# Editing a nanobody against a Polaromonas RelE/ParE family toxin

The target is a RelE/ParE family toxin from a type II toxin-antitoxin system of Polaromonas sp. Its binding site combines a helical surface rich in aromatic side chains with nearby strand and loop residues.

Target sequence: MAGIKPALHSPQASVDIENTIDYYLVEAPHMVEHFVDALENAIAHIQRSPGTGSPRYAVELNIPGLQFWTLANFPFSLFYMEHDDHLWVVRLVHMSRDIPPSLQAGVV

The starting binder is a 114-residue nanobody (VHH): QVQLVESGGGLVQVGGSLRLSCVVSGSTIDRNLMGWYRQAPGKRREMVADIMYNGGAYYAGSVKGRFTISRDNAKKTSYLQMNNVKPEDTGVYYCRLLDPPPYWGQGTQVTVSS

Predicted structure:
């Protein structure tokens, strides 16, 4: 009972993850295991240390409490919010792209 | 805008060596997966080597032990060292950023002469 909150995924975050895995399955199948490991490690990190994410986009997008954590060795960030009893994984976003307008839709 | 520029191609004798370089410009992302692909006449492009941001490298079976991929993250550059080249290594070599969306270089010709 270390106070670790479960991580729950928005529907859009689940689609982001699936699309990224599907992309690597076609384009670089040897990378899929590495991507899944990096994703799982990032989720474990935000569960243990939810306050360590970057709040860089919270003000710009007017989403109080929005944070992100970047996957090791991959150019993707998990966007998440800490709620009272869980972490809400909002999106998985490619670092070199503009933050999608639909990010706000995944917040609730 | 992201551009990938290959250099170092040319004519090389069977058993010889050649080093290809790829410089990435216009990208602010430094955790990208970089790779080299090649296309022989009349064939589809095939993967030659990929390299992760941390230096983890992966090779096609046909080049393993002969080619080495490396990267300099500060210079946004990948290198393909081609040793003990064979006639079947002839083709156009393309550098690629493999993470979505992918970007391709224009290619550099490598010709292995017997």
């Amino acid at each position: 009972m270390a106070g670790i909150k479960p991580a729950l995924h928005s529907p859009q975050a689940s689609v982001d993850i699936e699309n990224t895995i599907d992309y690597y399955l076609v384009e670089a199948p040897h990378m899929v295991e590495h991507f899944v490991d990096a994703l799982e490690n990032a989720i474990a990190h935000i569960q243990r240390s939810p306050g360590t994410g970057s709040p860089r986009y919270a003000v710009e997008l007017n989403i109080p409490g929005l944070q992100f954590w970047t996957l090791a060795n991959f150019p993707f960030s998990l966007f998440y919010m800490e709620h009272d009893d869980h972490l809400w994984v909002v999106r998985l976003v490619h670092m070199s792209r503009d933050i999608p307008p639909s990010l706000q839709a995944g917040v609730v | 805008q992201v551009q990938l520029v290959e250099s170092g191609g040319g004519l090389v004798q069977v058993g010889g060596s050649l080093r290809l370089s790829c410089v990435v410009s216009g990208s602010t992302i430094d955790r990208n997966l970089m790779g080299w692909y090649r296309q022989a006449p009349g064939k589809r492009r095939e993967m030659v080597a990929d390299i992760m941001y941390n230096g983890g490298a992966y090779y096609a079976g046909s080049v393993k032990g002969r080619f080495t991929i490396s990267r300099d993250n500060a210079k946004k550059t990948s290198y393909l060292q081609m040793n003990n080249v064979k006639p079947e290594d002839t083709g156009v070599y393309y550098c690629r950023l493999l993470d979505p969306p992918p970007y391709w270089g224009q290619g550099t010709q490598v010709t292995v002469s017997s």

All structures and binding outcomes here are predictions from modeled complexes, not measurements. Numbering is sequential along each chain and follows no antibody scheme. Each round edits the template, meaning the best binder so far, and is compared with it.

## Round 1: p.Arg31Gly

The binder's Arg31, in CDR1, lies against target Thr70, Phe74 and Pro75 and hydrogen-bonds to the Leu71 backbone. Replacing it with glycine is predicted to make the nanobody bind far worse. No reliable pose emerges. Glycine probably leaves this patch uncovered and loosens CDR1, so the arginine stays.

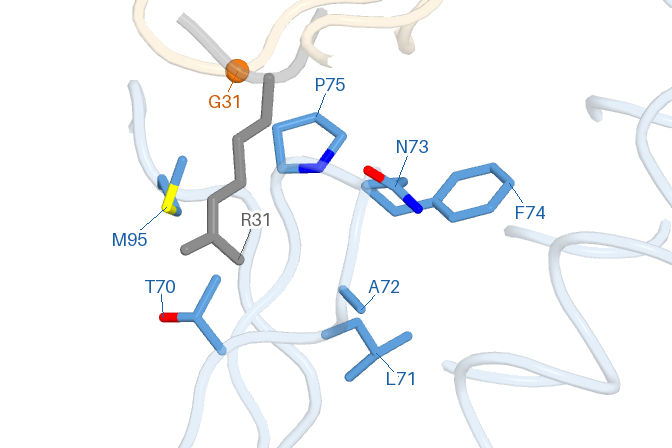
The p.Arg31Gly edit beside target Thr70, Leu71, Phe74 and Pro75, with the old side chain gray, the new one orange and target residues blue. These views use one predicted model apiece and draw its polar contacts as dashes; some don't hold up in repeat predictions, and the text doesn't count them.

## Round 2: p.Arg96Asn

In CDR3, Arg96 forms a salt bridge with target Glu27. Against the target, p.Arg96Asn makes for an essentially unchanged binder in the prediction. Asn96 finds no lasting partner, while binder Pro100 picks up target Tyr24 and binder Tyr58 leaves target Met31. The salt bridge seems to add little overall, but without a gain the template keeps it.

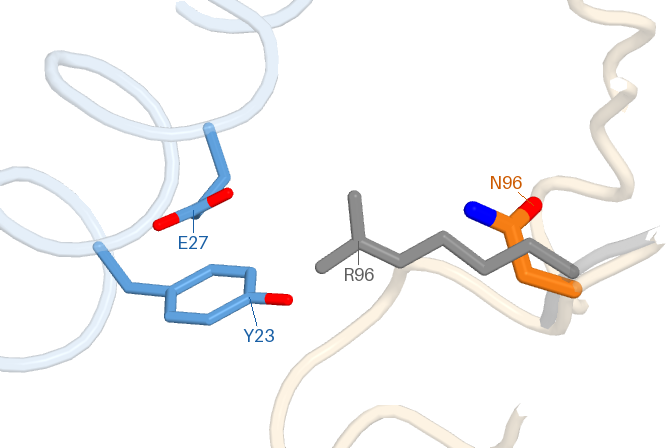
The p.Arg96Asn edit with target Tyr23 and Glu27.

## Round 3: p.Leu33Phe

Leu33 of CDR1 rests on target Met31. The computed outcome of p.Leu33Phe is a large loss of binding. The complex cannot be placed with confidence; a rigid aromatic ring may be too big for the space leucine occupies. The edit is dropped.

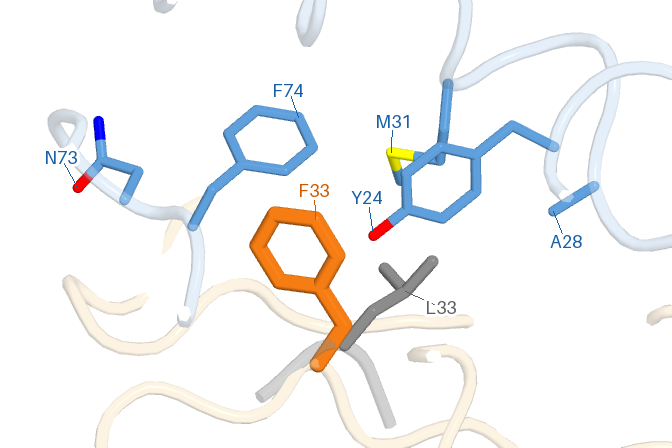
The p.Leu33Phe edit near target Tyr24, Ala28, Met31 and Phe74.

## Round 4: p.Tyr53Met

Tyr53, in CDR2, only grazes target Asn73. Introduce p.Tyr53Met and what you get is a predicted decline in binding. Met53 does pack against target Asn73 and Phe74, and binder Asp50 and Pro100 settle onto target His30 and His94, respectively. However, binder Ile29 loses target Met95, and Arg31 loses both target Thr70 and its bond to Leu71. The cost to CDR1 apparently outweighs the gains, and Tyr53 stays.

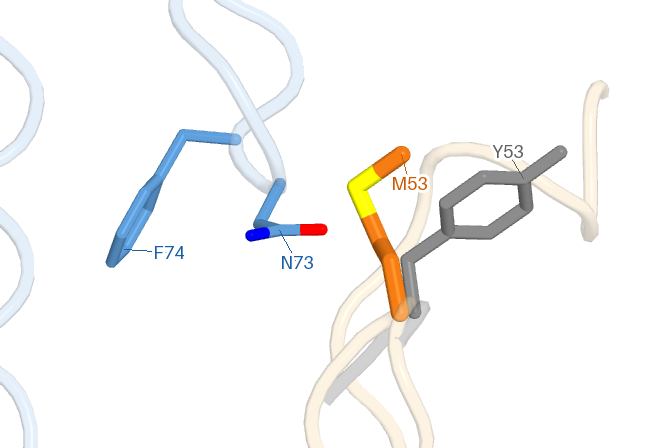
The p.Tyr53Met edit beside target Asn73 and Phe74.

## Round 5: p.Tyr53Gln

The same tyrosine, at the edge of target Asn73, now becomes a polar amide. Once p.Tyr53Gln is made, the binder is expected to grip more loosely than the template does. Gln53 hardly reaches Asn73 either, and binder Met52 comes off target Phe74. Both replacements disturb other contacts, suggesting that the tyrosine helps position its neighbors. It is retained.

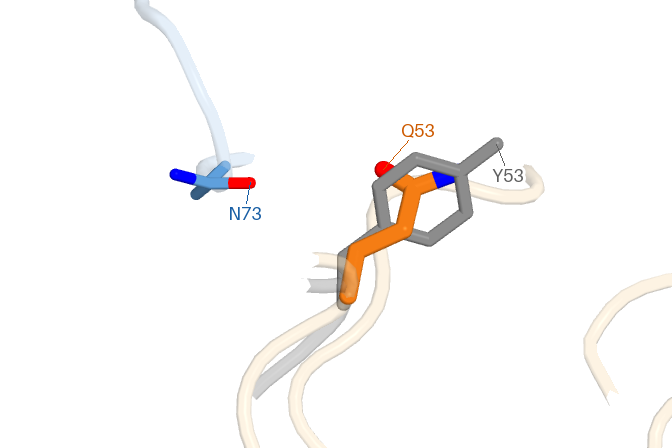
The p.Tyr53Gln edit beside target Asn73.

## Round 6: p.Arg31Tyr

Here an aromatic ring replaces the arginine that covers target Thr70, Phe74 and Pro75 and bonds to Leu71. The edit is predicted to make the nanobody bind much worse, and no dependable pose is found. A broad, stiff ring probably cannot follow this surface as a flexible chain can. The template is unchanged.

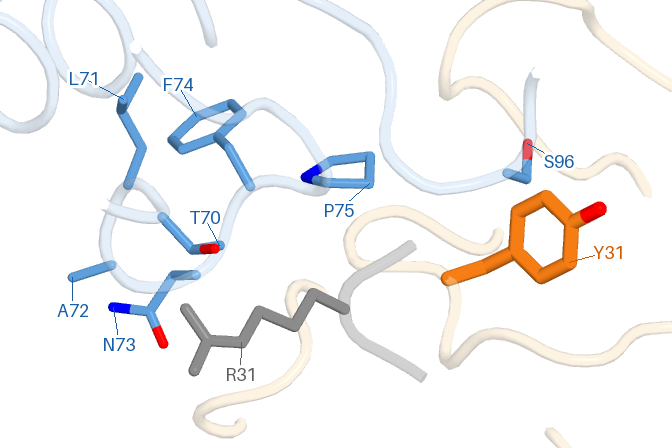
The p.Arg31Tyr variant laid onto the template's pose, near target Thr70 through Pro75 and Ser96.

## Round 7: p.Arg31Pro

Proline is next in place of Arg31 and its contacts along the target's Thr70 to Pro75 stretch. In the model, p.Arg31Pro makes for a worse binder, with an uncertain pose. Proline has little reach and constrains the backbone, either of which could matter. Arg31 remains.

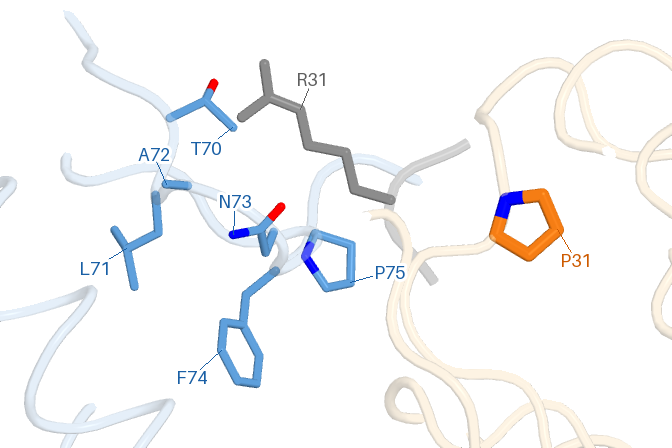
The p.Arg31Pro variant laid onto the template's pose, near target Thr70 through Pro75.

## Round 8: p.Pro102Trp

Pro102, in CDR3, sits against target Tyr23. The predicted outcome of p.Pro102Trp is a steep loss of binding. With no convincing pose, I can only infer that the indole is too bulky or that CDR3 needs proline to hold its shape. The proline is kept.

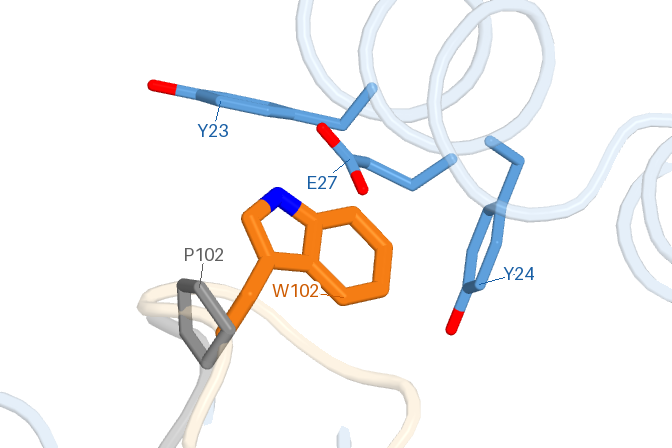
The p.Pro102Trp edit near target Tyr23, Tyr24 and Glu27.

## Round 9: p.Arg31Ile

This edit offers an aliphatic side chain to target Thr70, Phe74 and Pro75, giving up arginine's bond to Leu71. Introduce p.Arg31Ile and the prediction is a decline in binding. The pose is again unresolved. Hydrophobicity alone seems insufficient, and branching next to the backbone may fit poorly here. The edit is not kept.

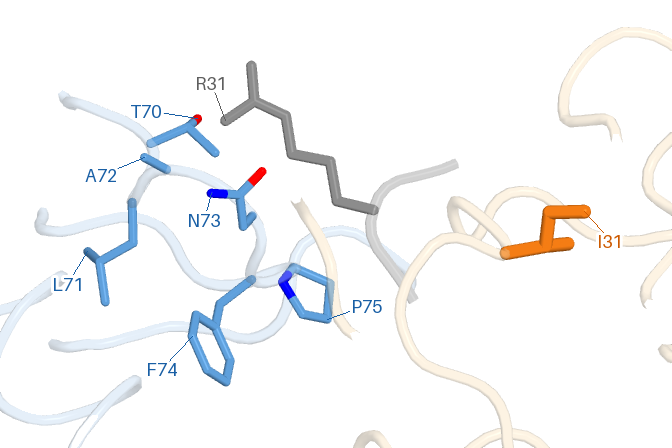
The p.Arg31Ile variant laid onto the template's pose, near target Thr70 through Pro75.

## Round 10: p.Tyr53Arg, p.Tyr58Glu, p.Arg96Met and p.Pro101Ala

In CDR2, Tyr53 brushes target Asn73, while Tyr58 covers target His30, Met31 and His34 and hydrogen-bonds to His34. In CDR3, Arg96 pairs with target Glu27 and Pro101 skims target Arg97. Once these edits are made, the binder is expected to grip far more loosely than the template. No credible pose results. Trading the ring at 58 for a carboxylate is a plausible cost, but the edits cannot be separated, and none is kept.

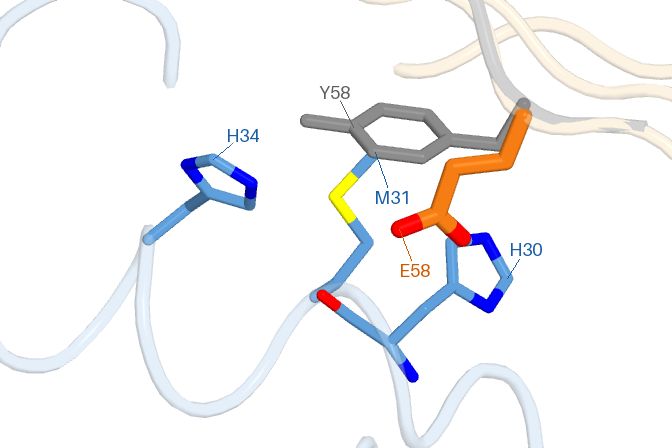
The p.Tyr58Glu edit near target His30, Met31 and His34, with the variant laid onto the template's pose.

## Round 11: p.Asp99Asn

Asp99 of CDR3 hydrogen-bonds to target Tyr24 and contacts target Pro75. Swapping its carboxylate for an amide is predicted to make the nanobody bind better. Asn99 bonds to target His94 instead. Binder Leu98 gives up its backbone bond to target Tyr23 but packs against Tyr23 and Tyr24, and Arg96 adds a bond to the target's Glu27 backbone. Binder Tyr58 loses target Met31, and Pro100 loses target Phe76. The benefit probably comes from CDR3 reseating on the helix. This becomes the template.

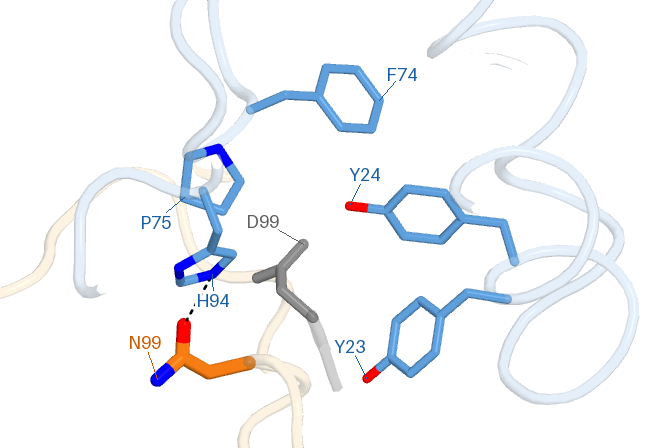
The p.Asp99Asn edit among target Tyr23, Tyr24, Phe74, Pro75 and His94.

## Round 12: p.Asn32Leu

Asn32, in CDR1, makes only glancing contact with target Pro75. Against the target, p.Asn32Leu makes for a much worse predicted binder. Leu32 finds no consistent contact. Binder Leu33, Met47 and Met52 gain target Phe74, His30 and Asn73, respectively, but Leu98 loses target Tyr23, Tyr24 and Glu27. In this background the nanobody seems to shift at CDR3's expense, and the template stands.

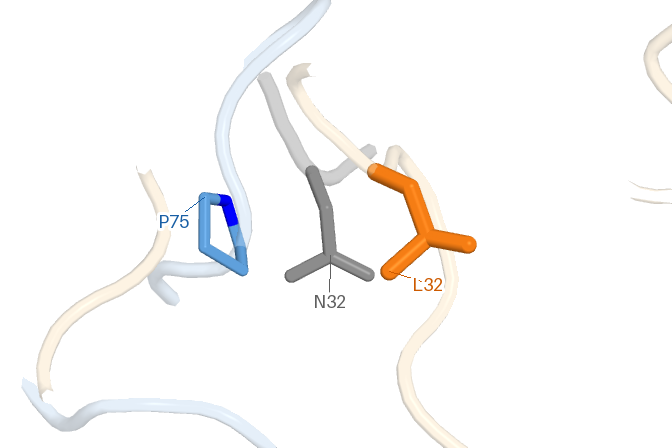
The p.Asn32Leu edit beside target Pro75.

## Round 13: p.Asn32Leu, p.Tyr58Phe, p.Asn99Asp and p.Pro100Tyr

In the template, Asn32 grazes target Pro75, and Tyr58 lies on target His30 and His34, bonding to the latter. Asn99 bonds to target His94, and Pro100 contacts target Tyr23 and His94. The computed outcome of these edits together is a gain in binding.

Leu32 now packs against target Pro75. Phe58 lacks the hydrogen bond but covers target His30, Met31 and His34. Asp99 makes a backbone hydrogen bond with target Tyr23 and also bonds to Ser96, while Tyr100 adds target Arg97 to proline's contacts. Broader packing may explain the gain, though no single edit can take the credit. The leucine that was costly alone is accommodated in this company, and all four edits enter the template.

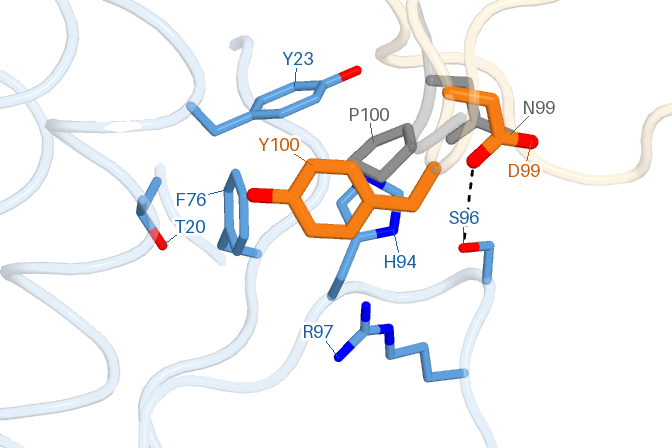
The p.Pro100Tyr and p.Asn99Asp edits near target Tyr23, Phe76, His94, Ser96 and Arg97.

## Round 14: p.Tyr100Leu

The new Tyr100 lies against target Tyr23, His94 and Arg97. Introduce p.Tyr100Leu and what you get is a modeled improvement in binding. Leu100 touches the same residues, so the contacts alone do not explain it. A smaller aliphatic side chain may simply fit more comfortably among them. Leu100 is carried forward.

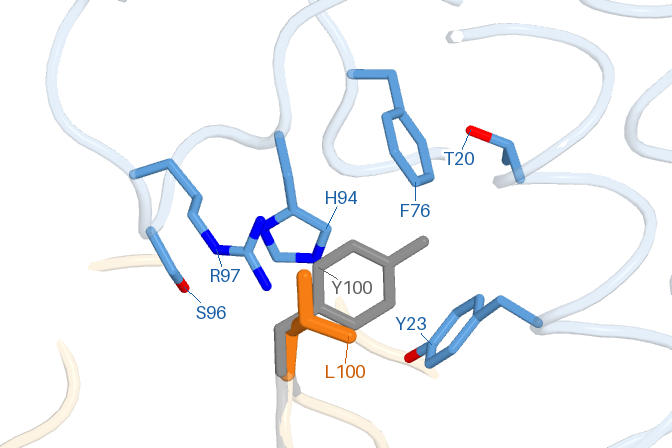
The p.Tyr100Leu edit near target Tyr23, Phe76, His94 and Arg97.

## Round 15: p.Thr28Asp, p.Ile29Val, p.Leu32Asn and p.Leu100Tyr

Thr28 has no regular partner, Ile29 rests on target Met95 and Ser96, Leu32 on target Pro75, and Leu100 on target Tyr23, His94 and Arg97. With these edits made, the binder is expected to grip more loosely than the template. Asp28 remains unengaged and Asn32 keeps Pro75, but Val29 loses Met95 and Tyr100 loses His94. Binder Asp99 gains a bond to target His94, and Pro102 reaches target Glu27. Reversing round 14 probably contributes, although the other edits may too. None is adopted.

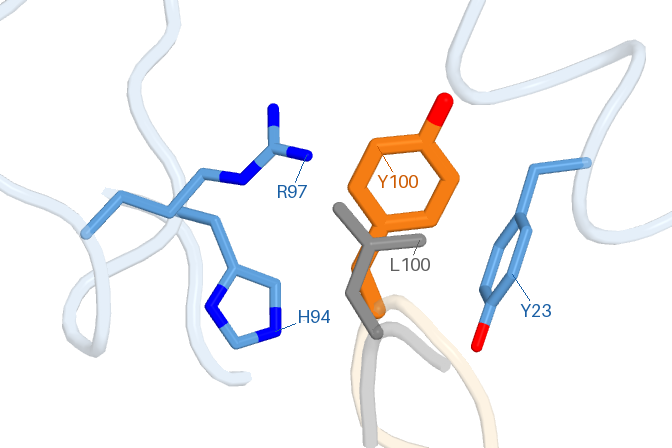
The p.Leu100Tyr edit with target Tyr23, His94 and Arg97.

## Round 16: p.Arg31Gln, p.Tyr53Ser, p.Phe58Pro and p.Leu98His

Arg31 holds target Thr70, Leu71, Phe74 and Pro75, and Tyr53 brushes target Asn73. Phe58 covers target His30, Met31 and His34, while Leu98 lies on target Tyr23, Tyr24 and Glu27, with a backbone bond to Tyr23. Together the edits are predicted to make the nanobody bind far worse. No trustworthy pose remains, plausibly because packing is disrupted in several places at once. The set is discarded.

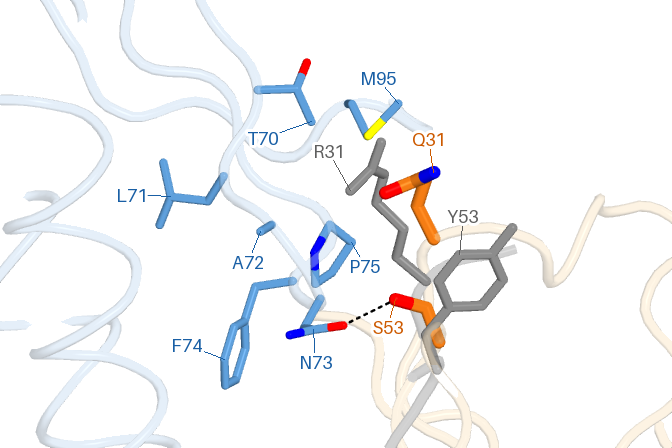
The p.Arg31Gln and p.Tyr53Ser edits near target Thr70 through Pro75 and Met95.

## Round 17: p.Arg31Leu

Arg31 still lies on target Thr70, Phe74 and Pro75 and bonds to the Leu71 backbone. In the prediction, p.Arg31Leu makes for a binder about equal to the template. Leu31 keeps Phe74 and Pro75, exchanging Thr70 and Leu71 for target Asn73 and Met95. Neither the charge nor the hydrogen bond appears essential here, provided the packing is replaced. Leucine branches farther out than isoleucine, which may help, although isoleucine was tried on an earlier template. Arg31 stays.

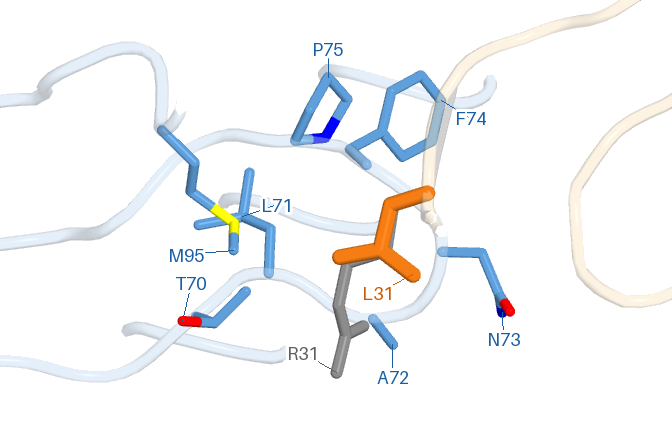
The p.Arg31Leu edit near target Thr70 through Pro75 and Met95.

## Round 18: p.Pro102Tyr

In this template, Pro102 only skims target Glu27. The predicted outcome of p.Pro102Tyr is a large loss of binding. Tyr102 makes no stable contact. Binder Leu33 gains target Phe74 and Pro101 gains target Tyr23, but Leu98 loses its packing on target Tyr23 and Tyr24, and Arg96 loses its bond to the Glu27 backbone. Taken with the tryptophan result, this suggests that an aromatic ring in place of proline unseats CDR3. The edit is dropped.

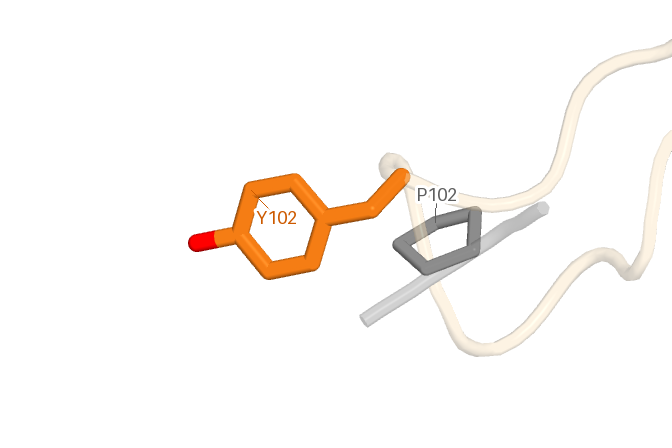
The p.Pro102Tyr edit with the old binder laid onto the new pose, where no target residue is close enough to be drawn.

## The resulting design

The best design is the template from round 14, which differs from the start by p.Asn32Leu, p.Tyr58Phe and p.Pro100Leu. It is predicted to bind far better than the starting nanobody, and its interface is modeled with confidence.

Final sequence: QVQLVESGGGLVQVGGSLRLSCVVSGSTIDRLLMGWYRQAPGKRREMVADIMYNGGAFYAGSVKGRFTISRDNAKKTSYLQMNNVKPEDTGVYYCRLLDLPPYWGQGTQVTVSS

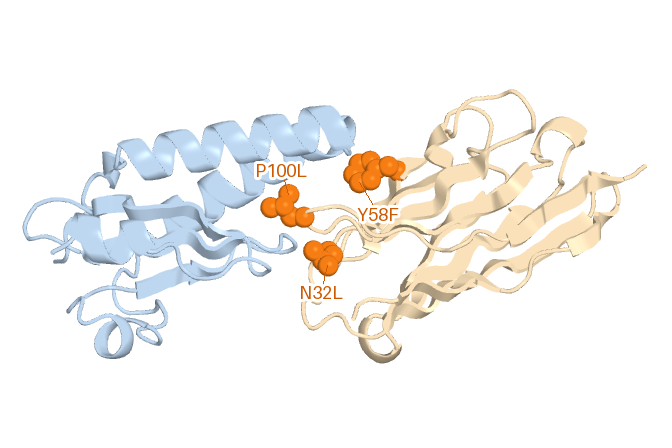
The whole final complex, with the target pale blue, the binder pale orange and side chains that differ from the start as orange spheres.

## What this target wants from a binder

The predictions favor well-fitted, mostly aliphatic packing. In CDR3, that means Leu98 against target Tyr23, Tyr24 and Glu27, and leucine in preference to tyrosine at 100, against target Tyr23, His94 and Arg97. Between them, position 99 hydrogen-bonds as either aspartate or asparagine, with asparagine favored in the starting background. Arg96 pairs with target Glu27, though that salt bridge looked dispensable when tested alone.

In CDR1, position 31 needs to cover target Phe74 and Pro75, which arginine does and leucine can match in the final background. Ile29 rests on target Met95 and Ser96, and Leu32 reaches target Pro75 but is favored only alongside its companion edits. The target's His30, Met31 and His34 are met by binder Leu33, Asp50, Met52 and an aromatic ring at 58, whose hydroxyl appears optional.

The predictions argue against glycine, proline, isoleucine or tyrosine at 31, phenylalanine at 33, methionine or glutamine at 53, and large aromatics at 102. Tyr53 and Pro102 are worth keeping despite their marginal contacts, probably because they help seat the residues that carry the interface.